Side-chain recognition between a minibinder and SprT

The starting design was a 74-residue minibinder with two helices and a short terminal strand, set against the protein SprT of Pseudomonas paraeruginosa. All structures and binding effects described here were predicted by computation, and none was measured in a laboratory.

Target sequence: MPEHLNARVEACYRQAEDFFQRTFPRPTVSFRLRGQKAGVAHLDENLLRFNPQLYRENREHFLEQTVAHEVAHLIAHQLFGPRIRPHGEEWQLIMRGIYGLPPDRCHTYAVKRRTATRYLYRCHCPEHNDFPFSAQRHNLVAKGRRYYCRRCKATLVFSGEVTRD

Starting binder sequence: NKEEIEKYKNQLKKLVRKFAKEKESSEGLSEEEEDKYFSEFSRIFKKFQKAWEEFEEEEKEEEENPDFKPEKNQ

Here is the predicted structure of the unmutated complex.
């Protein structure tokens, strides 16, 4: 059990070392953490604490994302020093650029989800003609991307209506 | 696209390696020098982030069939 988590920590460190072409001192890893937080990175002590109950309940997500999230804090601190924000652009580069993971700021499994903005697009169908687009897809349309309904073949047009989930 | 992601990632990698080396030198970096570094890092990072977000949206479209269907609105 702890072997897989420790192996993931080591893998994350090797990826960072390959990317930056330098060594990073390995952290102390502790399983003494309770509550809703999945993990905590202690920058000055080079220490990672992981919640064993949440690990047992969420094994795949922990190994895939949580470990990398906390390791990235230690790597960013070692590289950039204390002036950076914990989930700032430096941390985000490590998450996206090295680990290929979304830079999710929250690692609490009981946390309410953030509302997502949806941009409503429409075709000409008499029913089921609403297409809620993400902000990313909406931006692609602004850049010239076009989408069409496979049923009526009409190009989807922004209705002007924006909703939040 | 993927080419832009790699381009900006490589620019950021080189910048970070340079910063880390200079910060560890005997002279270190002045606050003004660090400010210039963080400003340049942020400028390139915003391009990297935008390229990544566009790539993720394009990937979703390919997986969801780019000819958009109403039943996928669920």
């Amino acid at each position: 059990m702890p072997e897989h988590l420790n192996a993931r920590v080591e893998a994350c460190y090797r990826q960072a070392e390959d990317f930056f072409q330098r060594t990073f001192p390995r952290p102390t890893v502790s399983f003494r953490l309770r509550g809703q937080k999945a993990g905590v990175a202690h920058l000055d002590e080079n220490l990672l604490r992981f919640n064993p109950q949440l690990y047992r309940e969420n094994r795949e997500h922990f190994l895939e994302q949580t470990v990398a999230h906390e390791v990235a804090h230690l790597i960013a601190h070692q590289l950039f020093g204390p002036r950076i924000r914990p989930h700032g652009e430096e941390w985000q580069l490590i998450m996206r650029g090295i680990y290929g993971l979304p830079p999710d700021r929250c690692h609490t499994y009981a946390v309410k989800r953030r509302t997502a903005t949806r941009y409503l697009y429409r075709c000409h169908c008499p029913e089921h003609n609403d297409f809620p687009f993400s902000a990313q897809r909406h931006n692609l349309v602004a850049k010239g991307r076009r989408y069409y309904c496979r049923r009526c073949k009409a190009t989807l047009v922004f209705s002007g209506e924006v909703t939040r989930d | 696209n993927k080419e832009e992601i790699e381009k900006y990632k490589n620019q950021l990698k080189k910048l970070v390696r340079k910063f880390a080396k200079e910060k560890e030198s005997s002279e270190g970096l002045s606050e003004e020098e660090e400010d210039k570094y963080f400003s340049e890092f942020s400028r390139i990072f915003k391009k990297f982030q935008k390229a990544w977000e566009e790539f993720e949206e394009e990937e979703k479209e390919e997986e969801e069939n780019p000819d958009f269907k109403p039943e996928k609105n669920q």

The binder's first helix lay across target F19, F20, L79 and F80. Its second presented F38, F41, F45 and F48 to the surface around target F80 and L93, and acidic side chains to target R83, R96, R137 and R145. Near the tail, binder F68 rested among target F131, F133 and Y147. Each design was made from, and compared with, the best one so far, called the parent sequence. All edits were in the binder.

Design 1. The edits E34D and D35E were predicted to destabilize the complex. Both original residues formed salt bridges with target R83. The shorter D34 kept its bridge, but the longer E35 made no lasting contact. Since charge was conserved, the placement of the carboxylates probably mattered.

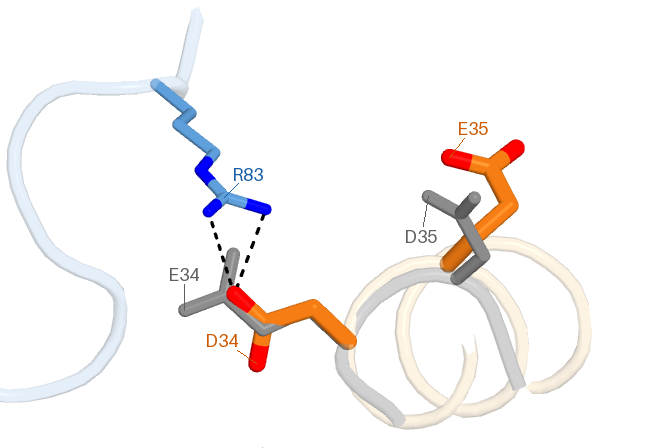
E34D and D35E beside target R83, with old side chains in gray, new ones in orange and target residues in blue. Here and below, any dashes link polar atoms that lie close in one sampled model; the description keeps to bonds found in a majority of the models.

Design 2. With V16I and D35R, predicted binding was reduced. Binder V16 had fitted against target F20, L79 and F80, whereas the larger isoleucine lost L79. R35 gave up the salt bridge to target R83 and put a positive charge in place of its partner. Either change could explain the decline.

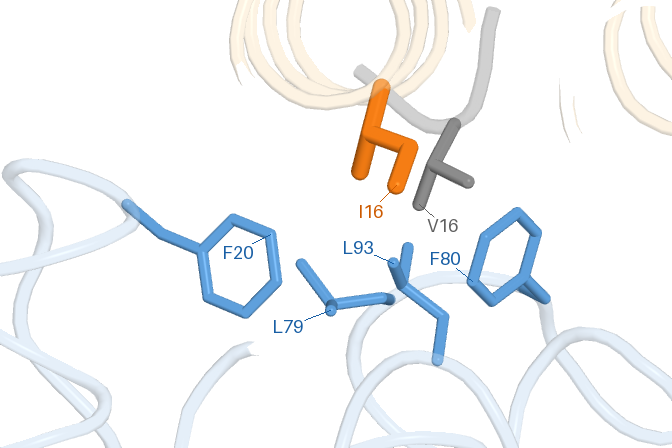
V16I with target F20, L79, F80 and L93.

Design 3. The modelled interface improved with E53D and E57M. Binder E53 had made no persistent contact, but the shorter aspartate paired with target R96. M57 surrendered a salt bridge to target R137 while staying against L140, a plausible neighbor for a nonpolar side chain. Their separate contributions were unknown, and both entered the parent sequence.

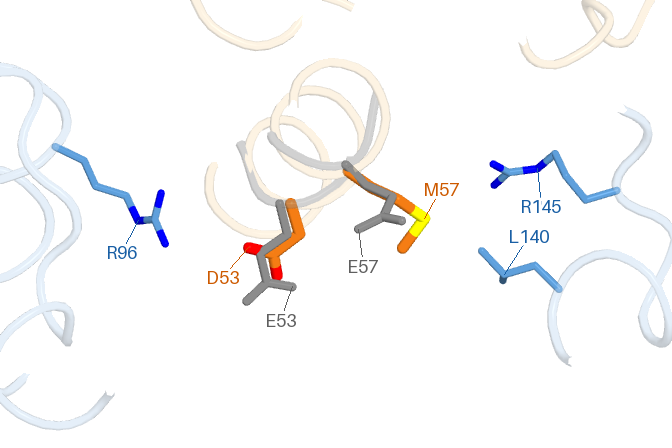
E57M and E53D with target R96, L140 and R145, the old binder overlaid on the new pose.

Design 4. Together, F38Q and F48Q were predicted to destabilize the complex severely. Binder F38 had covered target F80, R83 and I84, and F48 had lain against L93 and R96. The variant could not be placed reliably, perhaps because polar amides were poor replacements for broad rings on these largely nonpolar surfaces.

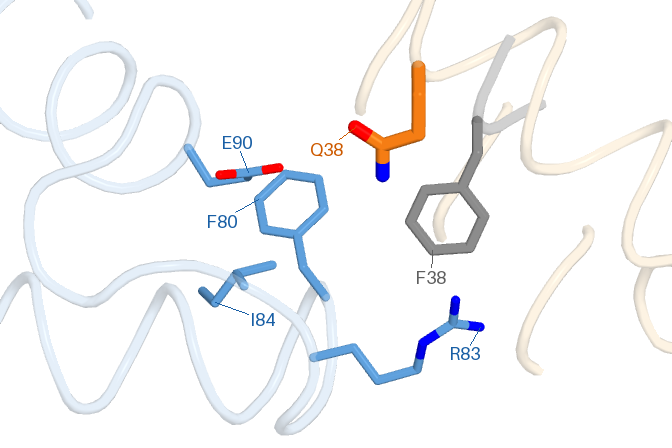
F38Q with target F80, R83, I84 and E90.

Design 5. Combining F19Y, E31K, F38V and E71S greatly reduced predicted binding. Binder Y19 left target F80 and only grazed L79, while the small V38 lost the ring's contacts. K31 found no partner, and the salt bridges from binder E34 and D35 to target R83 disappeared. S71 kept a backbone hydrogen bond to target R146 but lost Y148 and T155. The damage was too widespread to assign to one edit.

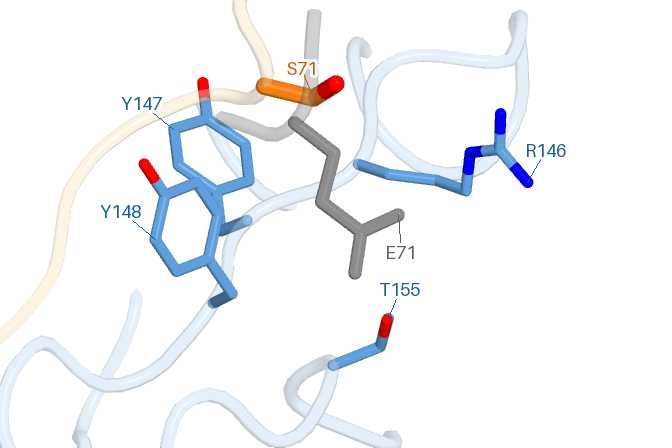
E71S with target R146, Y147, Y148 and T155.

Design 6. Y37F and N65G were predicted to stabilize the complex. Binder Y37 had not engaged the target consistently, but without the hydroxyl its ring settled against target F80. The backbone of G65 formed a hydrogen bond with target R150, possibly helped by glycine's flexibility. The pair prevailed despite losing the bridge from binder D53 to target R96, and both edits were carried forward.

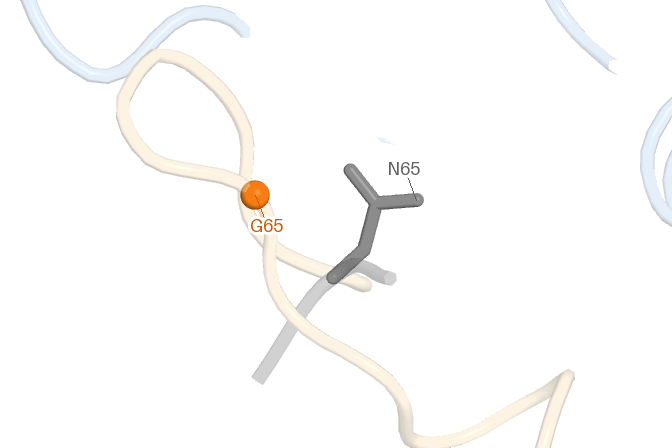
N65G, with the old binder overlaid on the new pose and no target residue near enough to draw.

Design 7. After F19M and F38L, the modelled interface deteriorated. Binder M19 still met target F80, as the phenylalanine had. L38 also reached F80, but no longer R83, I84 or E90. This suggested that position 38 needed the breadth of a ring as well as hydrophobicity, although F19M may have contributed.

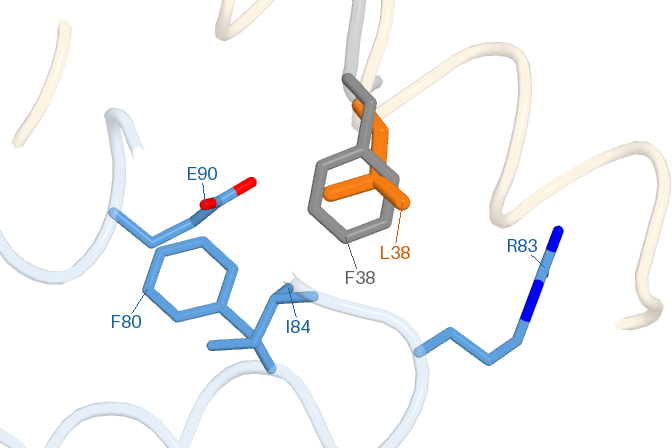
F38L with target F80, R83, I84 and E90.

Design 8. W52Y and E63R left predicted binding essentially unchanged. Tyrosine lay against target R96 as tryptophan had, so either ring appeared to suit the arginine. R63 lost a salt bridge to target R137, and nearby binder residues withdrew from target L140, while binder F48 gained contact with L93. The parent sequence was retained.

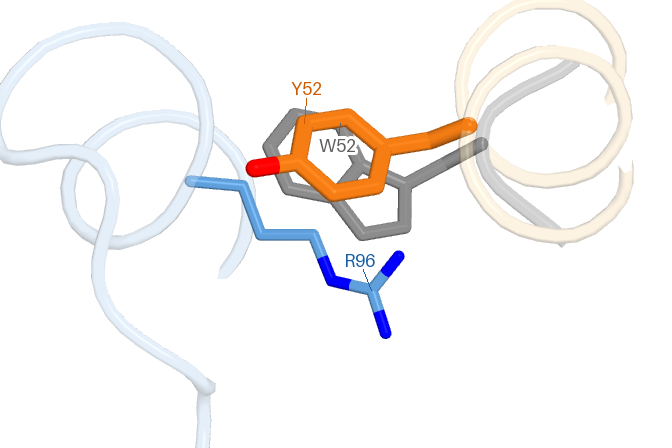
W52Y with target R96, the old binder overlaid on the new pose.

Design 9. Predicted binding fell sharply with V16L, F45W, G65Q and P66E, and no dependable pose emerged. Binder V16 had nestled against target F20, L79 and F80, and F45 against E89, Q92 and L93, so larger replacements may have crowded these sites. The loop edits also replaced the glycine and proline whose backbones had bonded to target R150.

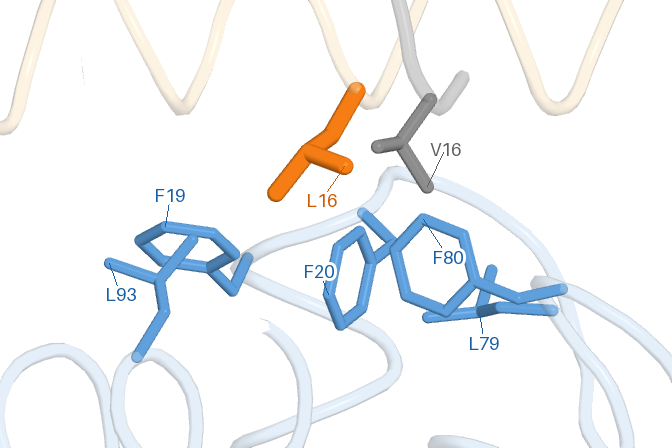
V16L with target F19, F20, L79, F80 and L93.

Design 10. R17F and K69I weakened predicted binding. Binder R17 had donated a hydrogen bond to the backbone of target F19 and leaned on F20 and Q21. Phenylalanine could not make that bond and merely brushed F20. I69 removed a like-charge encounter with target R150 and kept its backbone bond to Y148, but lost its packing against that tyrosine. Any electrostatic relief was apparently outweighed.

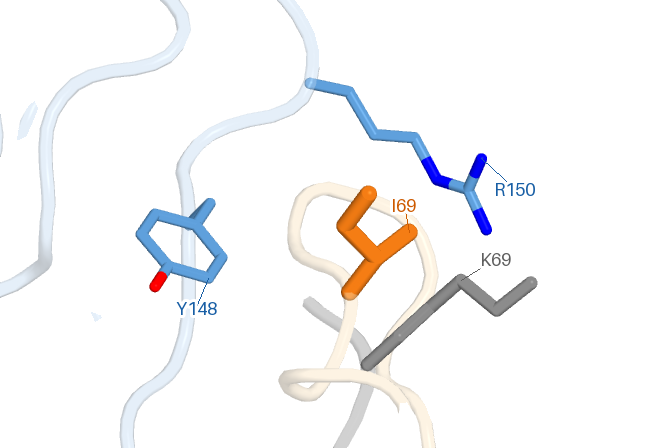
K69I with target Y148 and R150.

Design 11. With K23R, Q49D, W52Y and E63R, predicted binding was improved. Binder K23 had bonded to the backbone of target F80, whereas arginine bonded to that of Q78 and lay along F80 and G81. D49 exchanged a glancing contact with target Q92 for a salt bridge to R96. Y52 stayed against R96, and R63 lost its link to target R137. Because those last two edits were neutral in design 8, the gain probably came from K23R, Q49D or both. All four joined the parent sequence.

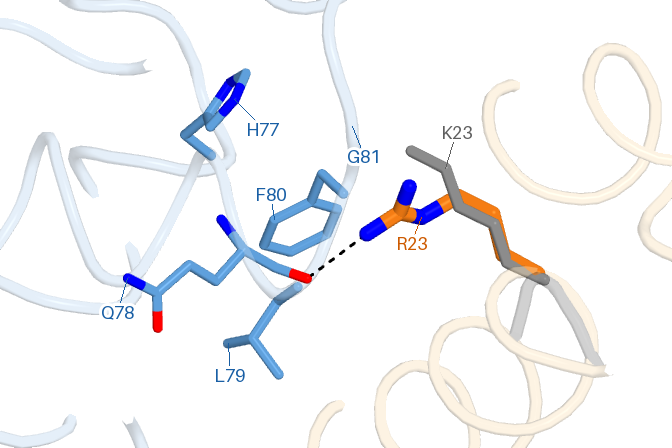
K23R with target H77, Q78, L79, F80 and G81, the old binder overlaid on the new pose.

Design 12. The modelled interface deteriorated under A20R and P70I. Binder A20 had sat against target L79, but arginine lay beside the like-charged target R22, and binder R17 and R23 lost their hydrogen bonds to the target backbone. I70 preserved the proline's contact with target Y147, making position 20 the likelier cause.

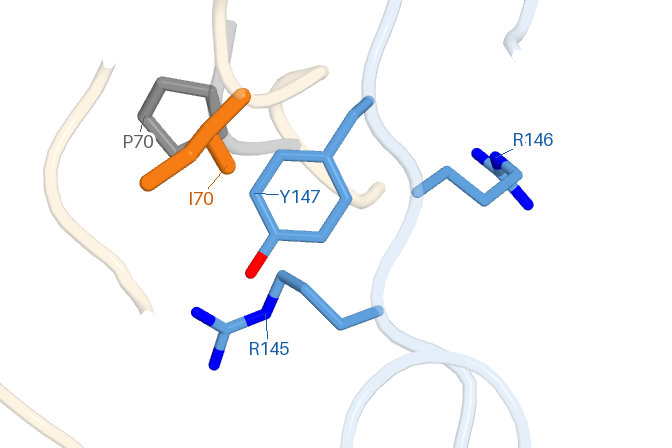
P70I with target R145, R146 and Y147.

Design 13. F41A and K60Y were predicted to destabilize the complex markedly, leaving its arrangement uncertain. Binder F41 had spanned target F80, E89, E90 and L93, a surface that a methyl group could scarcely cover. K60 had only skimmed target S134, so removal of the ring was the more plausible explanation.

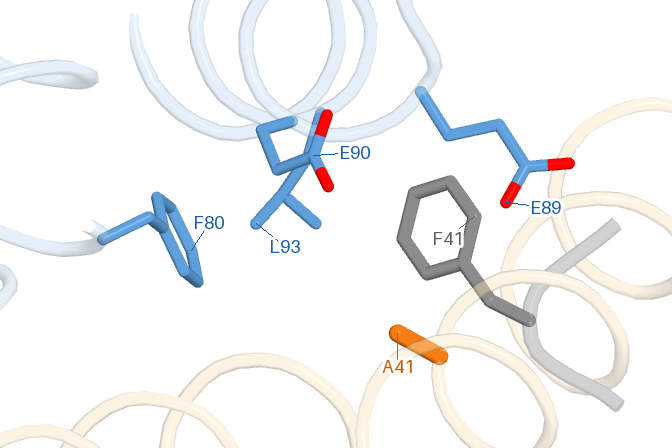
F41A with target F80, E89, E90 and L93.

Design 14. Pairing K13F with F48D caused a large reduction in predicted binding. Binder F13 extended the lysine's contact with target F19 to F20, L93, G97 and I98, but the neighboring binder K9 and R17 lost hydrogen bonds to the target backbone. D48 traded packing against target L93 and R96 for a salt bridge to R96. The new contacts evidently did not compensate for those displaced.

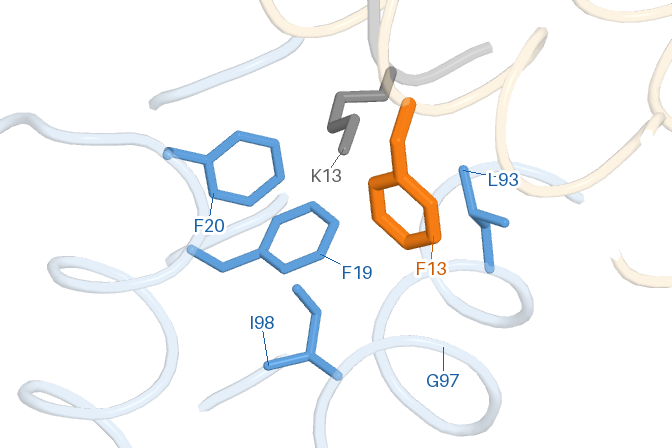
K13F with target F19, F20, L93, G97 and I98.

Design 15. F37Y and Q74F made little difference to predicted binding. Restoring the hydroxyl at binder position 37 again removed the contact with target F80. At the tail, F74 lay against target G144 and R145, where glutamine had only brushed R146, but binder E58 lost its bridge to R145. The effects may have cancelled or each been small, and the parent sequence stood.

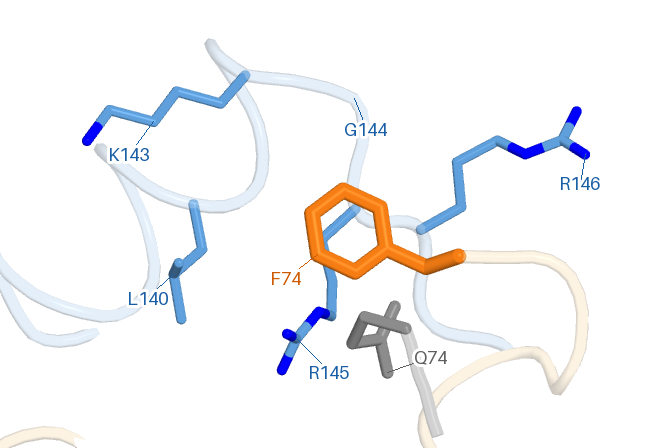
Q74F with target L140, K143, G144, R145 and R146.

Design 16. The modelled interface deteriorated badly with L12R, R17M, D35I and E56R, and the binder had no well-defined placement. The edits put a charge where binder L12 had met target L93, removed the hydrogen bond from R17 to the backbone of target F20, and took acidic partners from target R83 and R96. R56 may also have repelled R96.

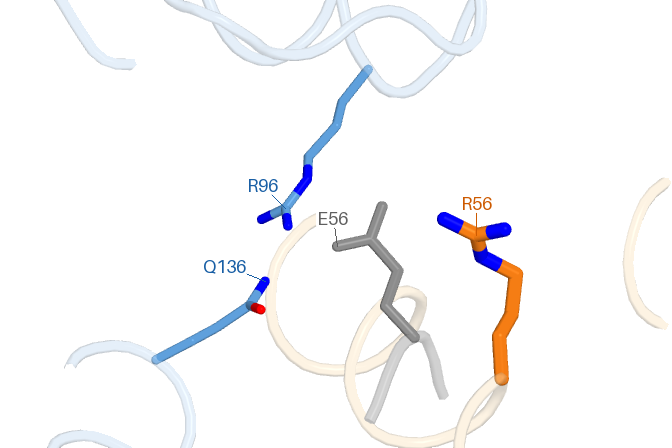
E56R with target R96 and Q136, the variant overlaid on the earlier design's pose.

Design 17. F19S, F37Q, F38W and F45L were predicted to be strongly destabilizing, and gave no trustworthy pose. Binder F19, F37 and F38 had all gathered around target F80, while F45 had covered E89, Q92 and L93. Two rings became polar residues, one grew and one became a smaller aliphatic group, which presumably disrupted the fit of the whole cluster.

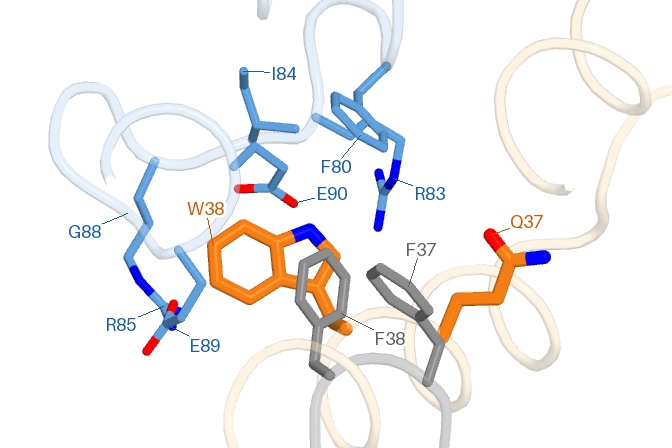
F38W and F37Q with target F80, R83, I84, R85, G88, E89 and E90.

Design 18. Predicted binding was about the same after E54N, E64L, P66S and Q74M, although the pose shifted. L64 exchanged a salt bridge to target R137 for packing against F131, F133, R137 and Y147. S66 met target Y147 in place of a backbone bond to R150. Neither N54 nor M74 held a contact, and binder M57 left target Q136, R137 and L140. This region seemed to accept alternative arrangements, and the edits were not kept.

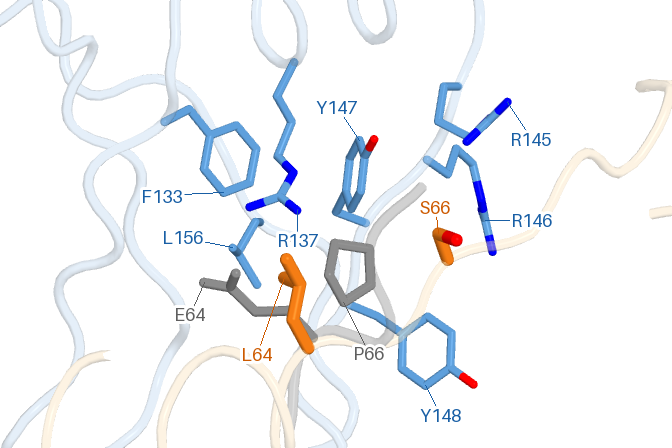
E64L and P66S with target F133, R137, R145, R146, Y147, Y148 and L156, the old binder overlaid on the new pose.

Design 19. With K9W, F41K, E56N and E64W, predicted binding was much reduced and the binder shifted. K41 formed salt bridges with target E89 and E90 but abandoned F80 and L93, suggesting that charge pairing could not replace the ring. W9 reached target L93 but lost the hydrogen bond to the backbone of G97. N56 and W64 gave up bridges to target R96 and R137, respectively, which may have added to the loss.

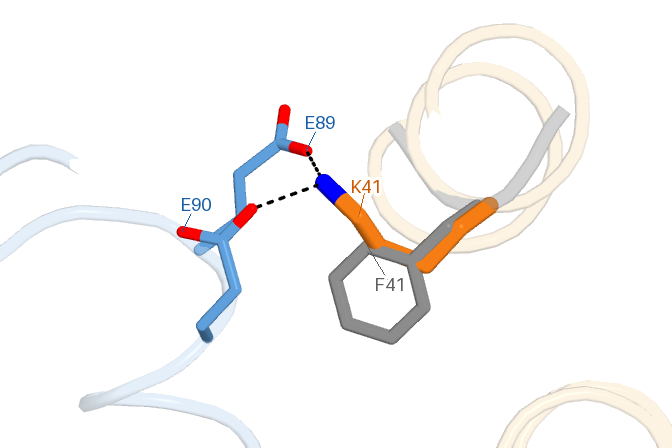
F41K with target E89 and E90, the old binder overlaid on the new pose.

Design 11 was the best overall, with a confidently modelled interface and predicted binding far better than at the start. It carried K23R, Y37F, Q49D, W52Y, E53D, E57M, E63R and N65G.

Final binder sequence: NKEEIEKYKNQLKKLVRKFAKERESSEGLSEEEEDKFFSEFSRIFKKFDKAYDEFEMEEKEEREGPDFKPEKNQ

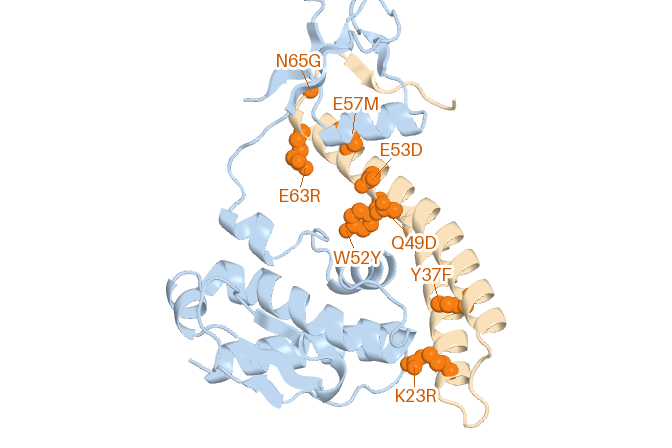
The final complex, with the target in pale blue, the binder in pale orange and side chains that differ from the start as orange spheres.

The predictions favored a nonpolar core over target F20, L79, F80 and L93, built from phenylalanines at binder positions 38, 41, 45 and 48, flanked by L12, F19 and the compact V16 and A20. Every design that replaced one of those four rings fared worse, though always with other edits present. The case for F37 over tyrosine was less clear.

Around this core, the models favored acids facing the target's arginines: binder E34 and D35 at R83, and D49, D53 and E56 at R96, with tyrosine or tryptophan alongside at position 52. Binder R17 and R23 supplied hydrogen bonds to the target backbone. Farther along, the best design placed M57 against target L140, F68 among the target's aromatic rings, and the backbone of residues 69 and 71 beside target Y148 and R146, while positions 63, 64 and 74 appeared more tolerant. The predictions argued against shrinking or charging the core rings, enlarging the small residues beside them, and placing positive charge next to target R22, R83 or R96.